# Design review: a nanobody against a KTSC domain-containing protein

The target is a KTSC domain-containing protein from Enterobacteriaceae.

Target sequence: MKRHPVQSKTFKSAGYDPTCSIMEIEYANGRVEQFLGVPAKTWQTFLMSNEKESWFSNNIKSSFFKVAVS

Starting nanobody, numbered sequentially along the chain: EVQLVESGGGVVQPGRSLRLSCAASGFTISSNRMSWVRQAPGKGLEWIGDIWKDGTTNYNPSLKSLVTISRDDSTNTLYLQMNSLRAEDTAIYYCAKLDPTPDDYDQLWGKGTLVTVSS

Predicted starting complex, target first:
């Protein structure tokens, strides 16, 4: 999955595959996790959020199953 | 012991239908958000869809017309109906107990069942 850098002290990069409905997060510490079943609209709202860390915690982390990639 | 066991995989011809089963033990499937996920050889995961506690189903938009998720609470079994199978549907199919929590200790995967779509 292709990831793009994000402006955040928690996240290094983030990506989304609409064909698989999977969002991928690379954390500042280098860990990579995937989140399953994320709608494209939810991904787009994350990208546009001014407070990505809190928005992610409230809307992604608590709502979608995660899988560790690394 | 908490377990998910998928079955019903095998070799099928293109254009055919197949129903996969996922037998749950140690917990009640209707009390949990349950999901189907697949992985084609050499590829990443692909989310198929889920069924929520209230029976609401959600599907990957790319697969929505081809798949149906259901459950039978009397047998504690989750199902995936797949229609019009294609070679690209060749994958290992997993059922999963997906309960979003602050920790991921409540999440459980089955071992998978292989579906090969080939003439």
């Amino acid at each position: 999955m292709k990831r793009h850098p994000v402006q955040s002290k928690t996240f290094k990069s983030a990506g989304y595959d609409p064909t698989c409905s999977i969002m991928e997060i690379e954390y500042a510490n280098g860990r990579v996790e995937q989140f399953l079943g994320v709608p494209a609209k939810t991904w787009q709202t994350f990208l546009m959020s001014n407070e990505k860390e809190s928005w992610f915690s409230n809307n992604i982390k608590s709502s979608f199953f995660k899988v560790a990639v690394s | 012991e908490v377990q998910l066991v998928e079955s019903g995989g095998g070799v099928v011809q293109p254009g055919r239908s197949l129903r996969l089963s996922c037998a749950a033990s140690g917990f009640t499937i209707s009390s949990n958000r349950m999901s189907w996920v697949r992985q084609a050889p050499g590829k990443g995961l692909e989310w198929i869809g889920d069924i929520w506690k209230d029976g609401t189903t959600n599907y990957n938009p790319s697969l929505k017309s081809l798949v149906t998720i259901s459950r039978d609470d009397s047998t504690n079994t989750l199902y995936l109906q797949m229609n019009s199978l294609r070679a690209e549907d060749t994958a290992i199919y997993y059922c999963a107990k997906l309960d979003p929590t602050p920790d991921d200790y409540d999440q459980l995967w089955g071992k998978g069942t292989l579906v090969t779509v080939s003439s």

All structures and binding effects here are computed predictions that await testing by experiment.

## 1. L98I/D104Y

L98I/D104Y, in CDR3, is predicted to bind worse than the starting design. Originally, Leu98 rests against target Phe65 and Asp104 against target Lys66. The mutant cannot be placed reliably on the target, so either the branching of isoleucine or the loss of an acid beside the lysine could be responsible.

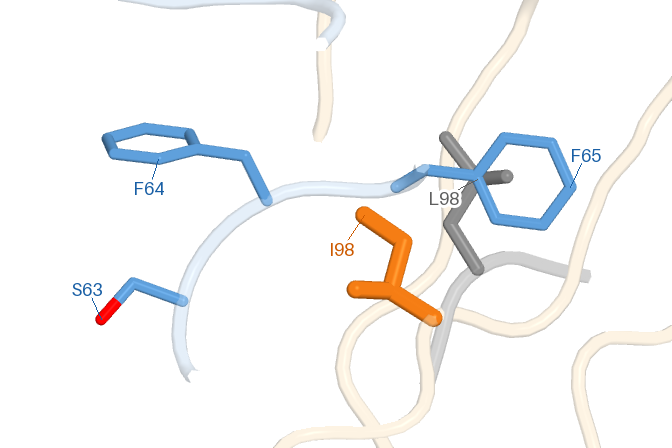
L98I beside target Ser63, Phe64 and Phe65, with the old side chain gray, the new one orange and target residues blue. Dashes in these pictures mark polar contacts in a single prediction; the description keeps to bonds found in a majority of the models.

## 2. L98E

L98E is computed to be strongly unfavorable relative to the starting design. No dependable binding mode emerges, but exchanging leucine for a carboxylate plausibly carries a desolvation cost beside the nonpolar ring of target Phe65.

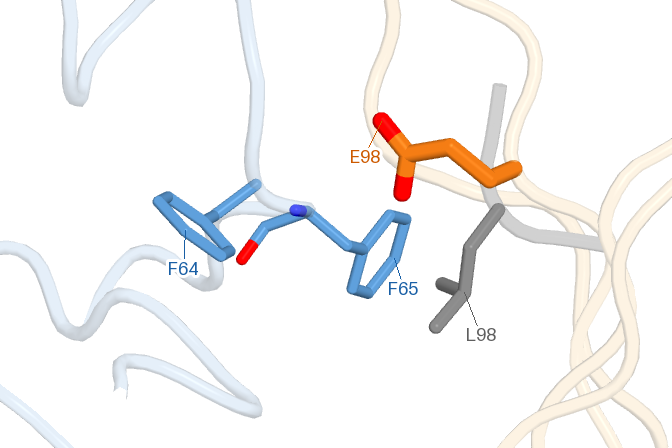
L98E overlaid on the earlier pose, with target Phe64 and Phe65.

## 3. L98F/Q107Y

L98F/Q107Y is expected to reduce affinity. Leu98 and Gln107 of CDR3 both touch target Phe65 in the starting design. Aromatic replacements could in principle stack on that ring, but may crowd it instead; the mutant's geometry is too uncertain to tell.

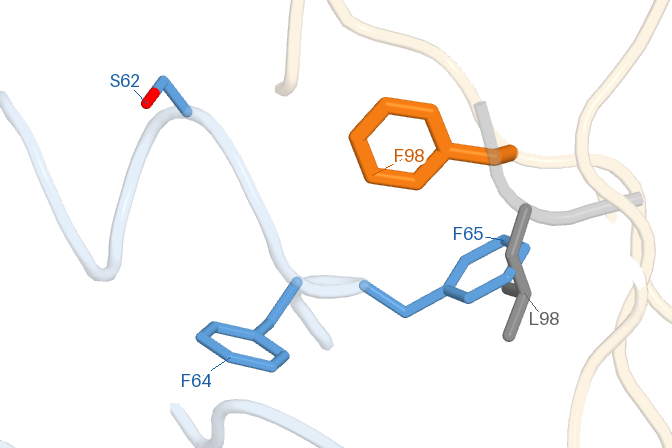
L98F with target Ser62, Phe64 and Phe65.

## 4. L98Y/P100V/P102Q/Q107W

L98Y/P100V/P102Q/Q107W gives a large predicted loss. It enlarges two neighbors of target Phe65 and removes Pro100 and Pro102, which graze target Ser62 and Lys61, respectively. Added bulk and a loosened CDR3 are both possible causes, with no reliable structure to separate them.

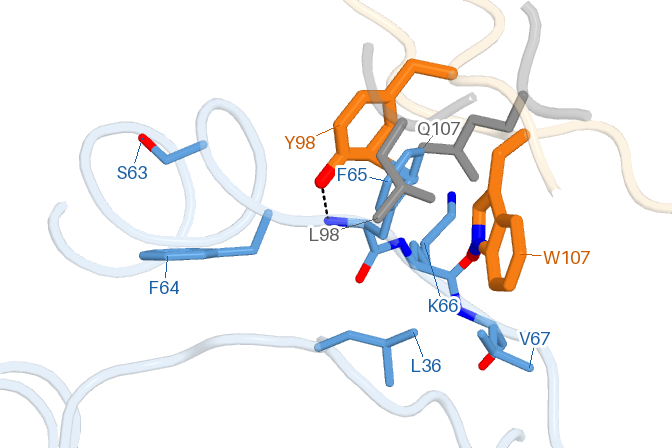
Q107W and L98Y with target Leu36 and Ser63 through Val67.

## 5. R33Y/L98I/P102R/Q107L

R33Y/L98I/P102R/Q107L is predicted to destabilize the complex severely. It removes Arg33 of CDR1, which hydrogen-bonds to the backbone of target Ser63, reshapes the packing around target Phe65, and adds positive charge at a position near target Lys61. The new contacts are unresolved, and the starting design remains the current lead.

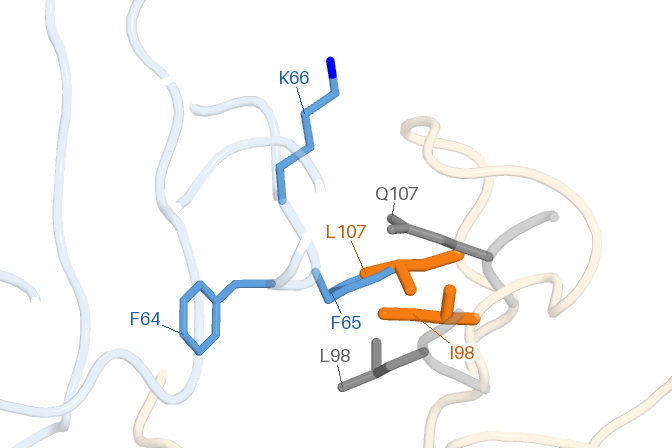
L98I and Q107L overlaid on the earlier pose, with target Phe64, Phe65 and Lys66.

## 6. L98A/Y105N

L98A/Y105N is expected to enhance affinity and becomes the current lead. Ala98 still reaches target Phe65, so that contact does not need leucine's bulk. CDR3 position 105 has no persistent partner before or after, and Asp104 stops packing against target Lys66. Smaller side chains may let the loop settle more comfortably, though this comparison cannot credit either mutation alone.

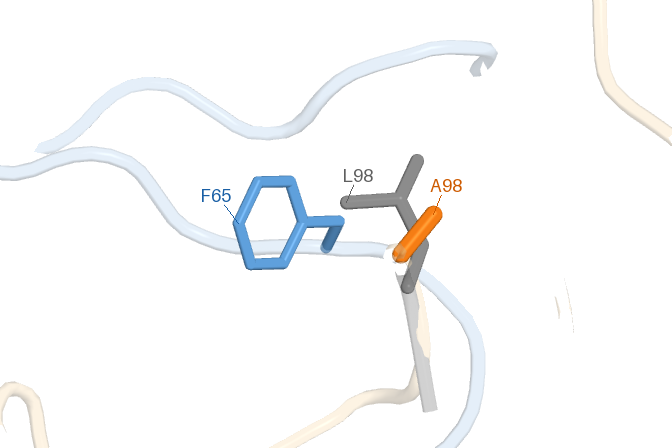
L98A with target Phe65.

## 7. N58D

N58D is computed to be unfavorable against the new lead. It adds a negative charge to CDR2 with little change in shape. Neither residue holds a contact with the target, so the interface offers no explanation.

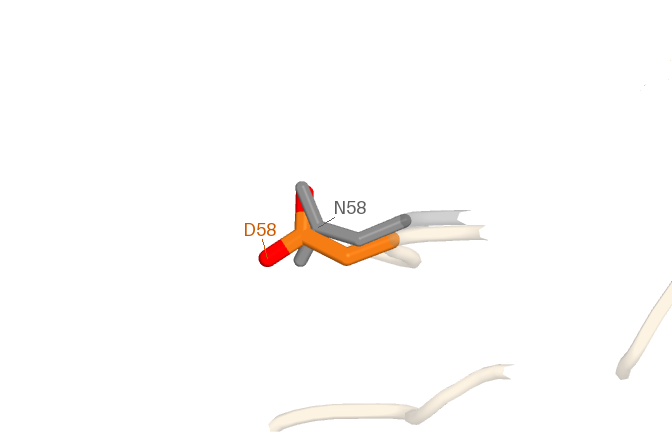
N58D, with no target residue close enough to show.

## 8. A98E/Q107N

A98E/Q107N is predicted to bind worse. Both positions still touch target Phe65, and Asn107 preserves the hydrogen bond that Gln107 makes to the backbone of target Lys66. Pro100, however, loses its packing on target Ser62 and Ser63. The cost may come from that shift or from placing a charge against the ring.

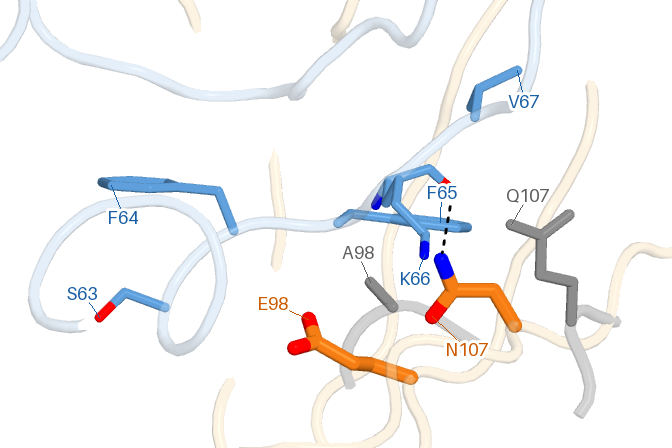
Q107N and A98E with target Ser63 through Val67.

## 9. P100D

P100D brings a predicted loss. Pro100 lies against target Ser62, Ser63 and Phe64, whereas aspartate finds no lasting partner. Arg33 gains packing on target Phe64 and Gln107 on target Lys66, but these apparently do not make up for the compact, rigid proline ring.

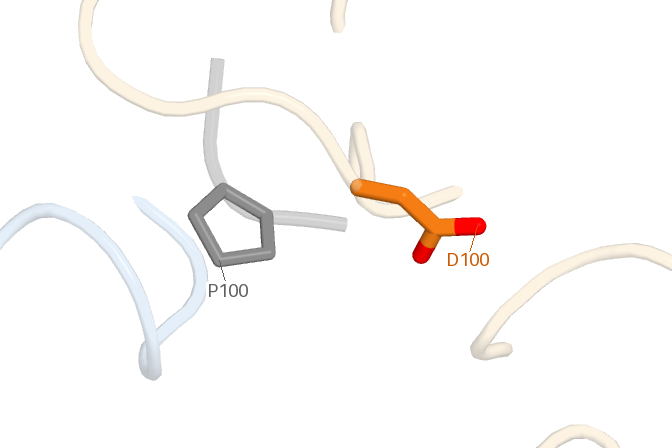
P100D with the old binder overlaid on the new pose and no target residue in range.

## 10. W52F

W52F is computed to be favorable and joins L98A/Y105N in the current lead. This CDR2 position stays aromatic but becomes smaller and loses its indole NH. Neither ring engages the target consistently, leaving the gain unexplained by direct contacts.

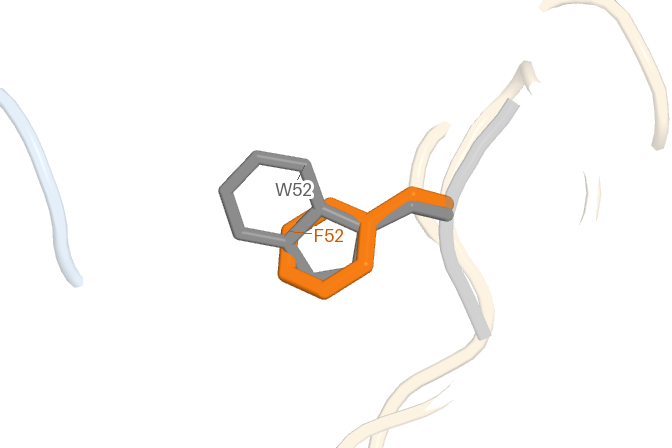
W52F, with no target residue near enough to draw.

## 11. N58D/A98L/D99M/P102G

N58D/A98L/D99M/P102G is expected to reduce affinity. Leu98 keeps the contact with target Phe65, Met99 gives up aspartate's marginal one, and position 102 grazes target Lys61 instead of Lys66. Pro100 also slips off target Ser62. N58D, still without a partner, is unfavorable alone and may contribute here, as may the return to leucine.

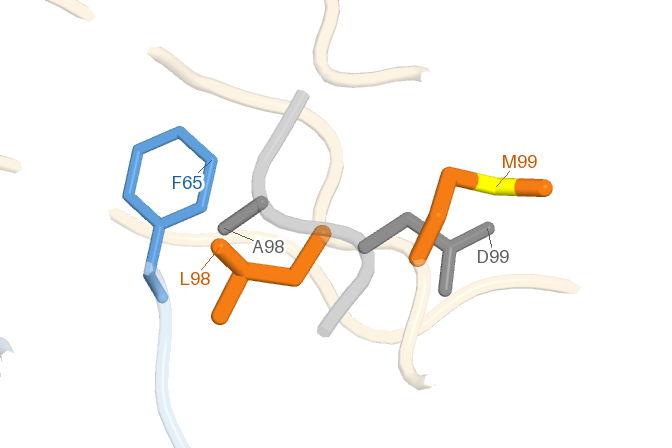
A98L and D99M with target Phe65.

## 12. D104E/Q107L

D104E/Q107L is predicted to be roughly neutral and is not kept. Leu107 packs against target Leu36, Phe65 and Val67 and, like Gln107, bonds to the backbone of target Lys66, doing so through its main chain. The salt bridge to that lysine passes from Asp104 to Asp103, and Asn105 gains a hydrogen bond to the backbone of target Lys61. Losses may offset this: Pro100 leaves target Ser62 and Ser63, and framework Trp109 leaves target Phe65.

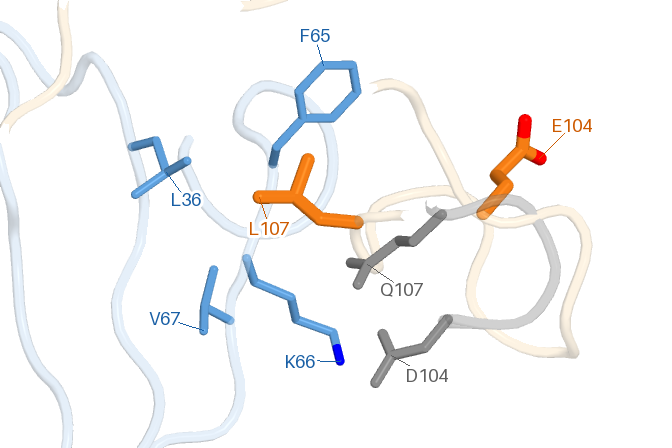
Q107L and D104E with target Leu36, Phe65, Lys66 and Val67.

## 13. P100T/P102S

P100T/P102S is predicted to destabilize the complex. Thr100 trades proline's packing across target Ser62, Ser63 and Phe64 for a hydrogen bond to the backbone of target Ser62. Ser102 loses a glancing contact with target Lys66. The new bond seems a poor exchange for the packing and stiffness given up.

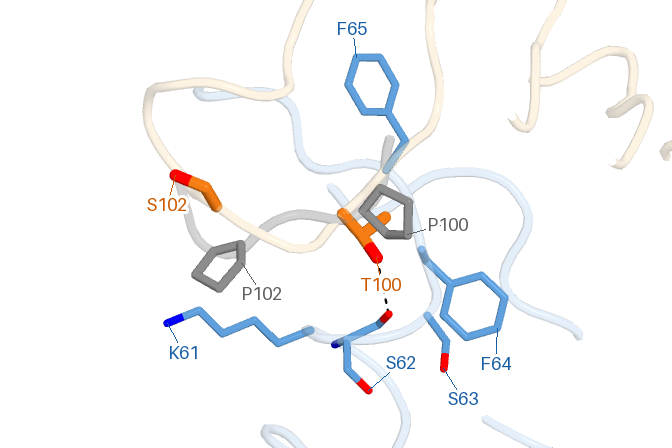
P100T and P102S with target Lys61 through Phe65.

## 14. A98E/P100Y/N105Y/Q107H

A98E/P100Y/N105Y/Q107H is predicted to bind much worse. Tyr105 gains contacts with target Lys66 and Ala68, and His107 touches target Phe65 while keeping the bond to the Lys66 backbone. Yet Tyr100 loses all of proline's packing, and Glu98 again sets an acid against target Phe65. Those costs may dominate, although the mutations cannot be separated.

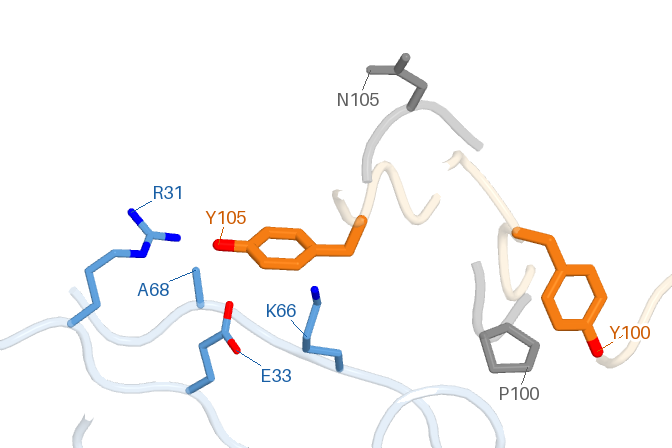
P100Y and N105Y with target Arg31, Glu33, Lys66 and Ala68, the old binder overlaid on the new pose.

## 15. S31N/A98S/D99S/Q107N

S31N/A98S/D99S/Q107N is computed to be unfavorable. Asn31 in CDR1 and Ser99 form no stable contacts. Ser98 and Asn107 touch target Phe65, and the bond to the target Lys66 backbone survives, but Pro100 separates from target Ser62 and Ser63. A hydroxyl at position 98 may also suit the ring less well than alanine's methyl group.

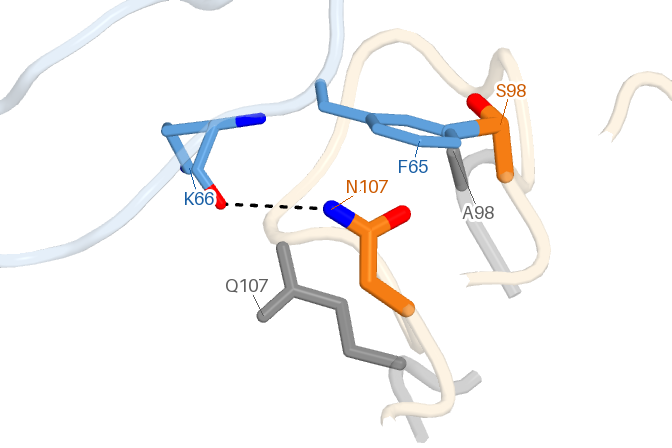
Q107N and A98S with target Phe65 and Lys66.

## 16. I29V/T57I/D99M/P102G

I29V/T57I/D99M/P102G gives a large predicted gain, and all four mutations enter the current lead. None of the new residues contacts the target steadily; of the old ones, only Asp99 and Pro102 brush it, at target Phe65 and Lys66.

The main changes lie elsewhere. Asn105 now hydrogen-bonds to the backbone of target Lys61 and Phe64, packs against target Phe64 and Phe65, and pairs its main chain with that of target Lys66. Arg33 reaches target Phe65, and binder Ser62 meets target Thr19. Meanwhile, Pro100 releases target Ser62 and Ser63, and Gln107 loses its bond to target Lys66.

Glycine's flexibility and the removal of a charge may let CDR3 reseat. However, D99M/P102G also appears in mutant 11, a predicted loss, so the background or the CDR1 and CDR2 mutations probably matter.

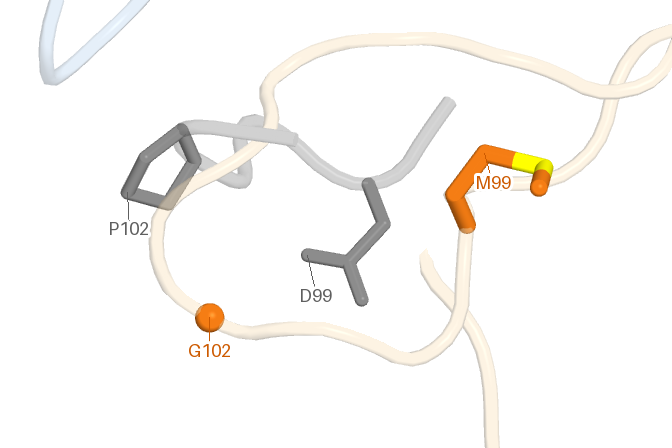
D99M and P102G with the old binder overlaid on the new pose and no target residue in range.

## 17. N105Y/Q107D

N105Y/Q107D is expected to reduce affinity sharply. Tyr105 retains none of asparagine's network, and binder Ser62 leaves target Thr19. Asp107 stays on target Phe65 and bonds to the Lys66 backbone, while binder Ser35 and Ala96 reach target Phe65 and binder Val37 meets target Leu36. These additions appear insufficient to replace Asn105.

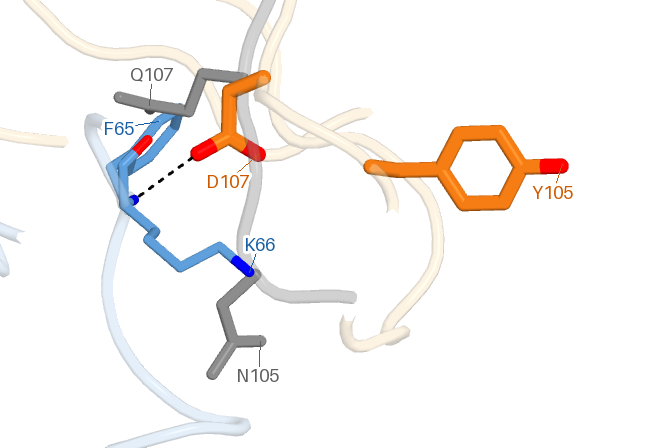
N105Y and Q107D with target Phe65 and Lys66, the old binder overlaid on the new pose.

## 18. D50Y/D106N

D50Y/D106N is predicted to destabilize the complex greatly. Where Asp50 of CDR2 only skims target Phe65, tyrosine packs against target Leu36 and Phe65 and hydrogen-bonds to their backbones. Asn106 loses faint contacts with target Phe65 and Lys66. Probably more important, Asn105 loses its bonds to target Lys61 and Phe64 and its packing on Phe65, a disruption either mutation could cause.

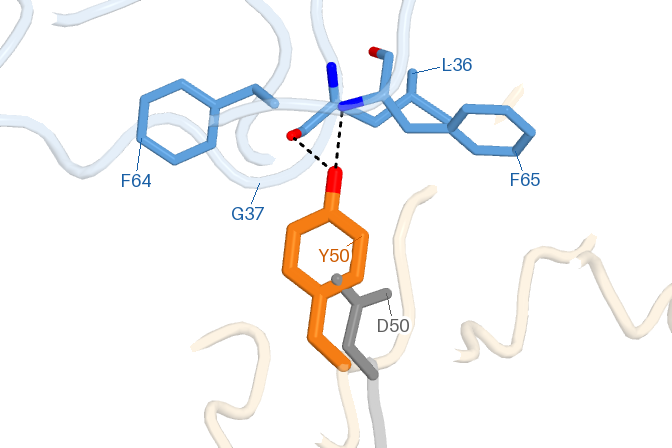
D50Y with target Leu36, Gly37, Phe64 and Phe65.

## 19. N105Y

N105Y alone is computed to be strongly unfavorable. Asparagine's hydrogen bonds and packing give way to fleeting contact with target Lys61 and Lys66. This isolates the importance of Asn105 in the current lead, and suggests that a small amide fits along the target backbone where a bulky phenol cannot.

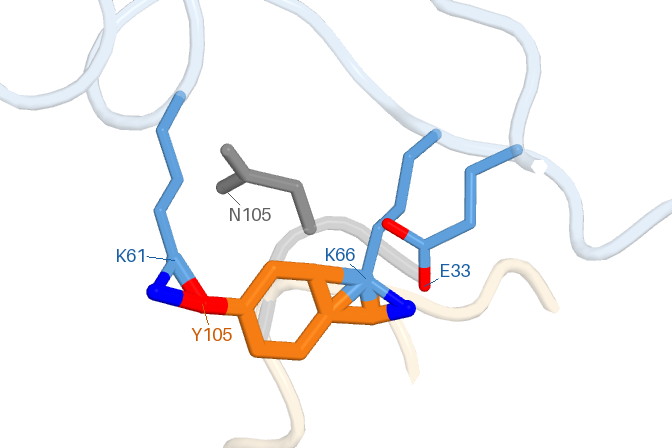
N105Y with target Glu33, Lys61 and Lys66, the old binder overlaid on the new pose.

## The final design and what the target favors

The best design is mutant 16, which carries I29V/W52F/T57I/L98A/D99M/P102G/Y105N and is predicted to bind far better than the starting nanobody.

Final sequence: EVQLVESGGGVVQPGRSLRLSCAASGFTVSSNRMSWVRQAPGKGLEWIGDIFKDGTINYNPSLKSLVTISRDDSTNTLYLQMNSLRAEDTAIYYCAKAMPTGDDNDQLWGKGTLVTVSS

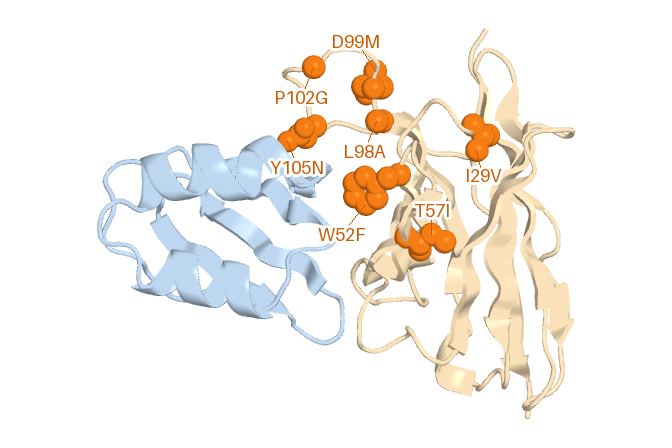
The final complex, with the target pale blue, the binder pale orange and side chains that differ from the start as orange spheres.

The predictions favor a binder that surrounds target Phe65 and hydrogen-bonds to the backbone between target Lys61 and Lys66. Binder Arg33, Ala98, Asn105 and Gln107 all touch the ring, with Arg33 and Asn105 supplying the bonds. The framework provides a second patch, untested by mutation: Trp47 pairs with the backbone of target Cys20 and covers target Ser21, Leu36 and Gly37. Around it, Leu45 meets target Val67, Glu46 meets target Cys20, and binder Asn60 and Ser62 meet target Thr19.

The clearest predicted preference is for asparagine over tyrosine at position 105, along with surroundings that preserve its bonds. The favored designs also have a small nonpolar residue at 98, proline at 100 and phenylalanine at 52. Position 107 keeps glutamine, though leucine is tolerated alongside D104E. The predictions argue against glutamate at 98, aspartate at 58 or 100, and combinations that put aromatic residues at 98 or 107. Added contacts are not favored when they come at the expense of the Asn105 network.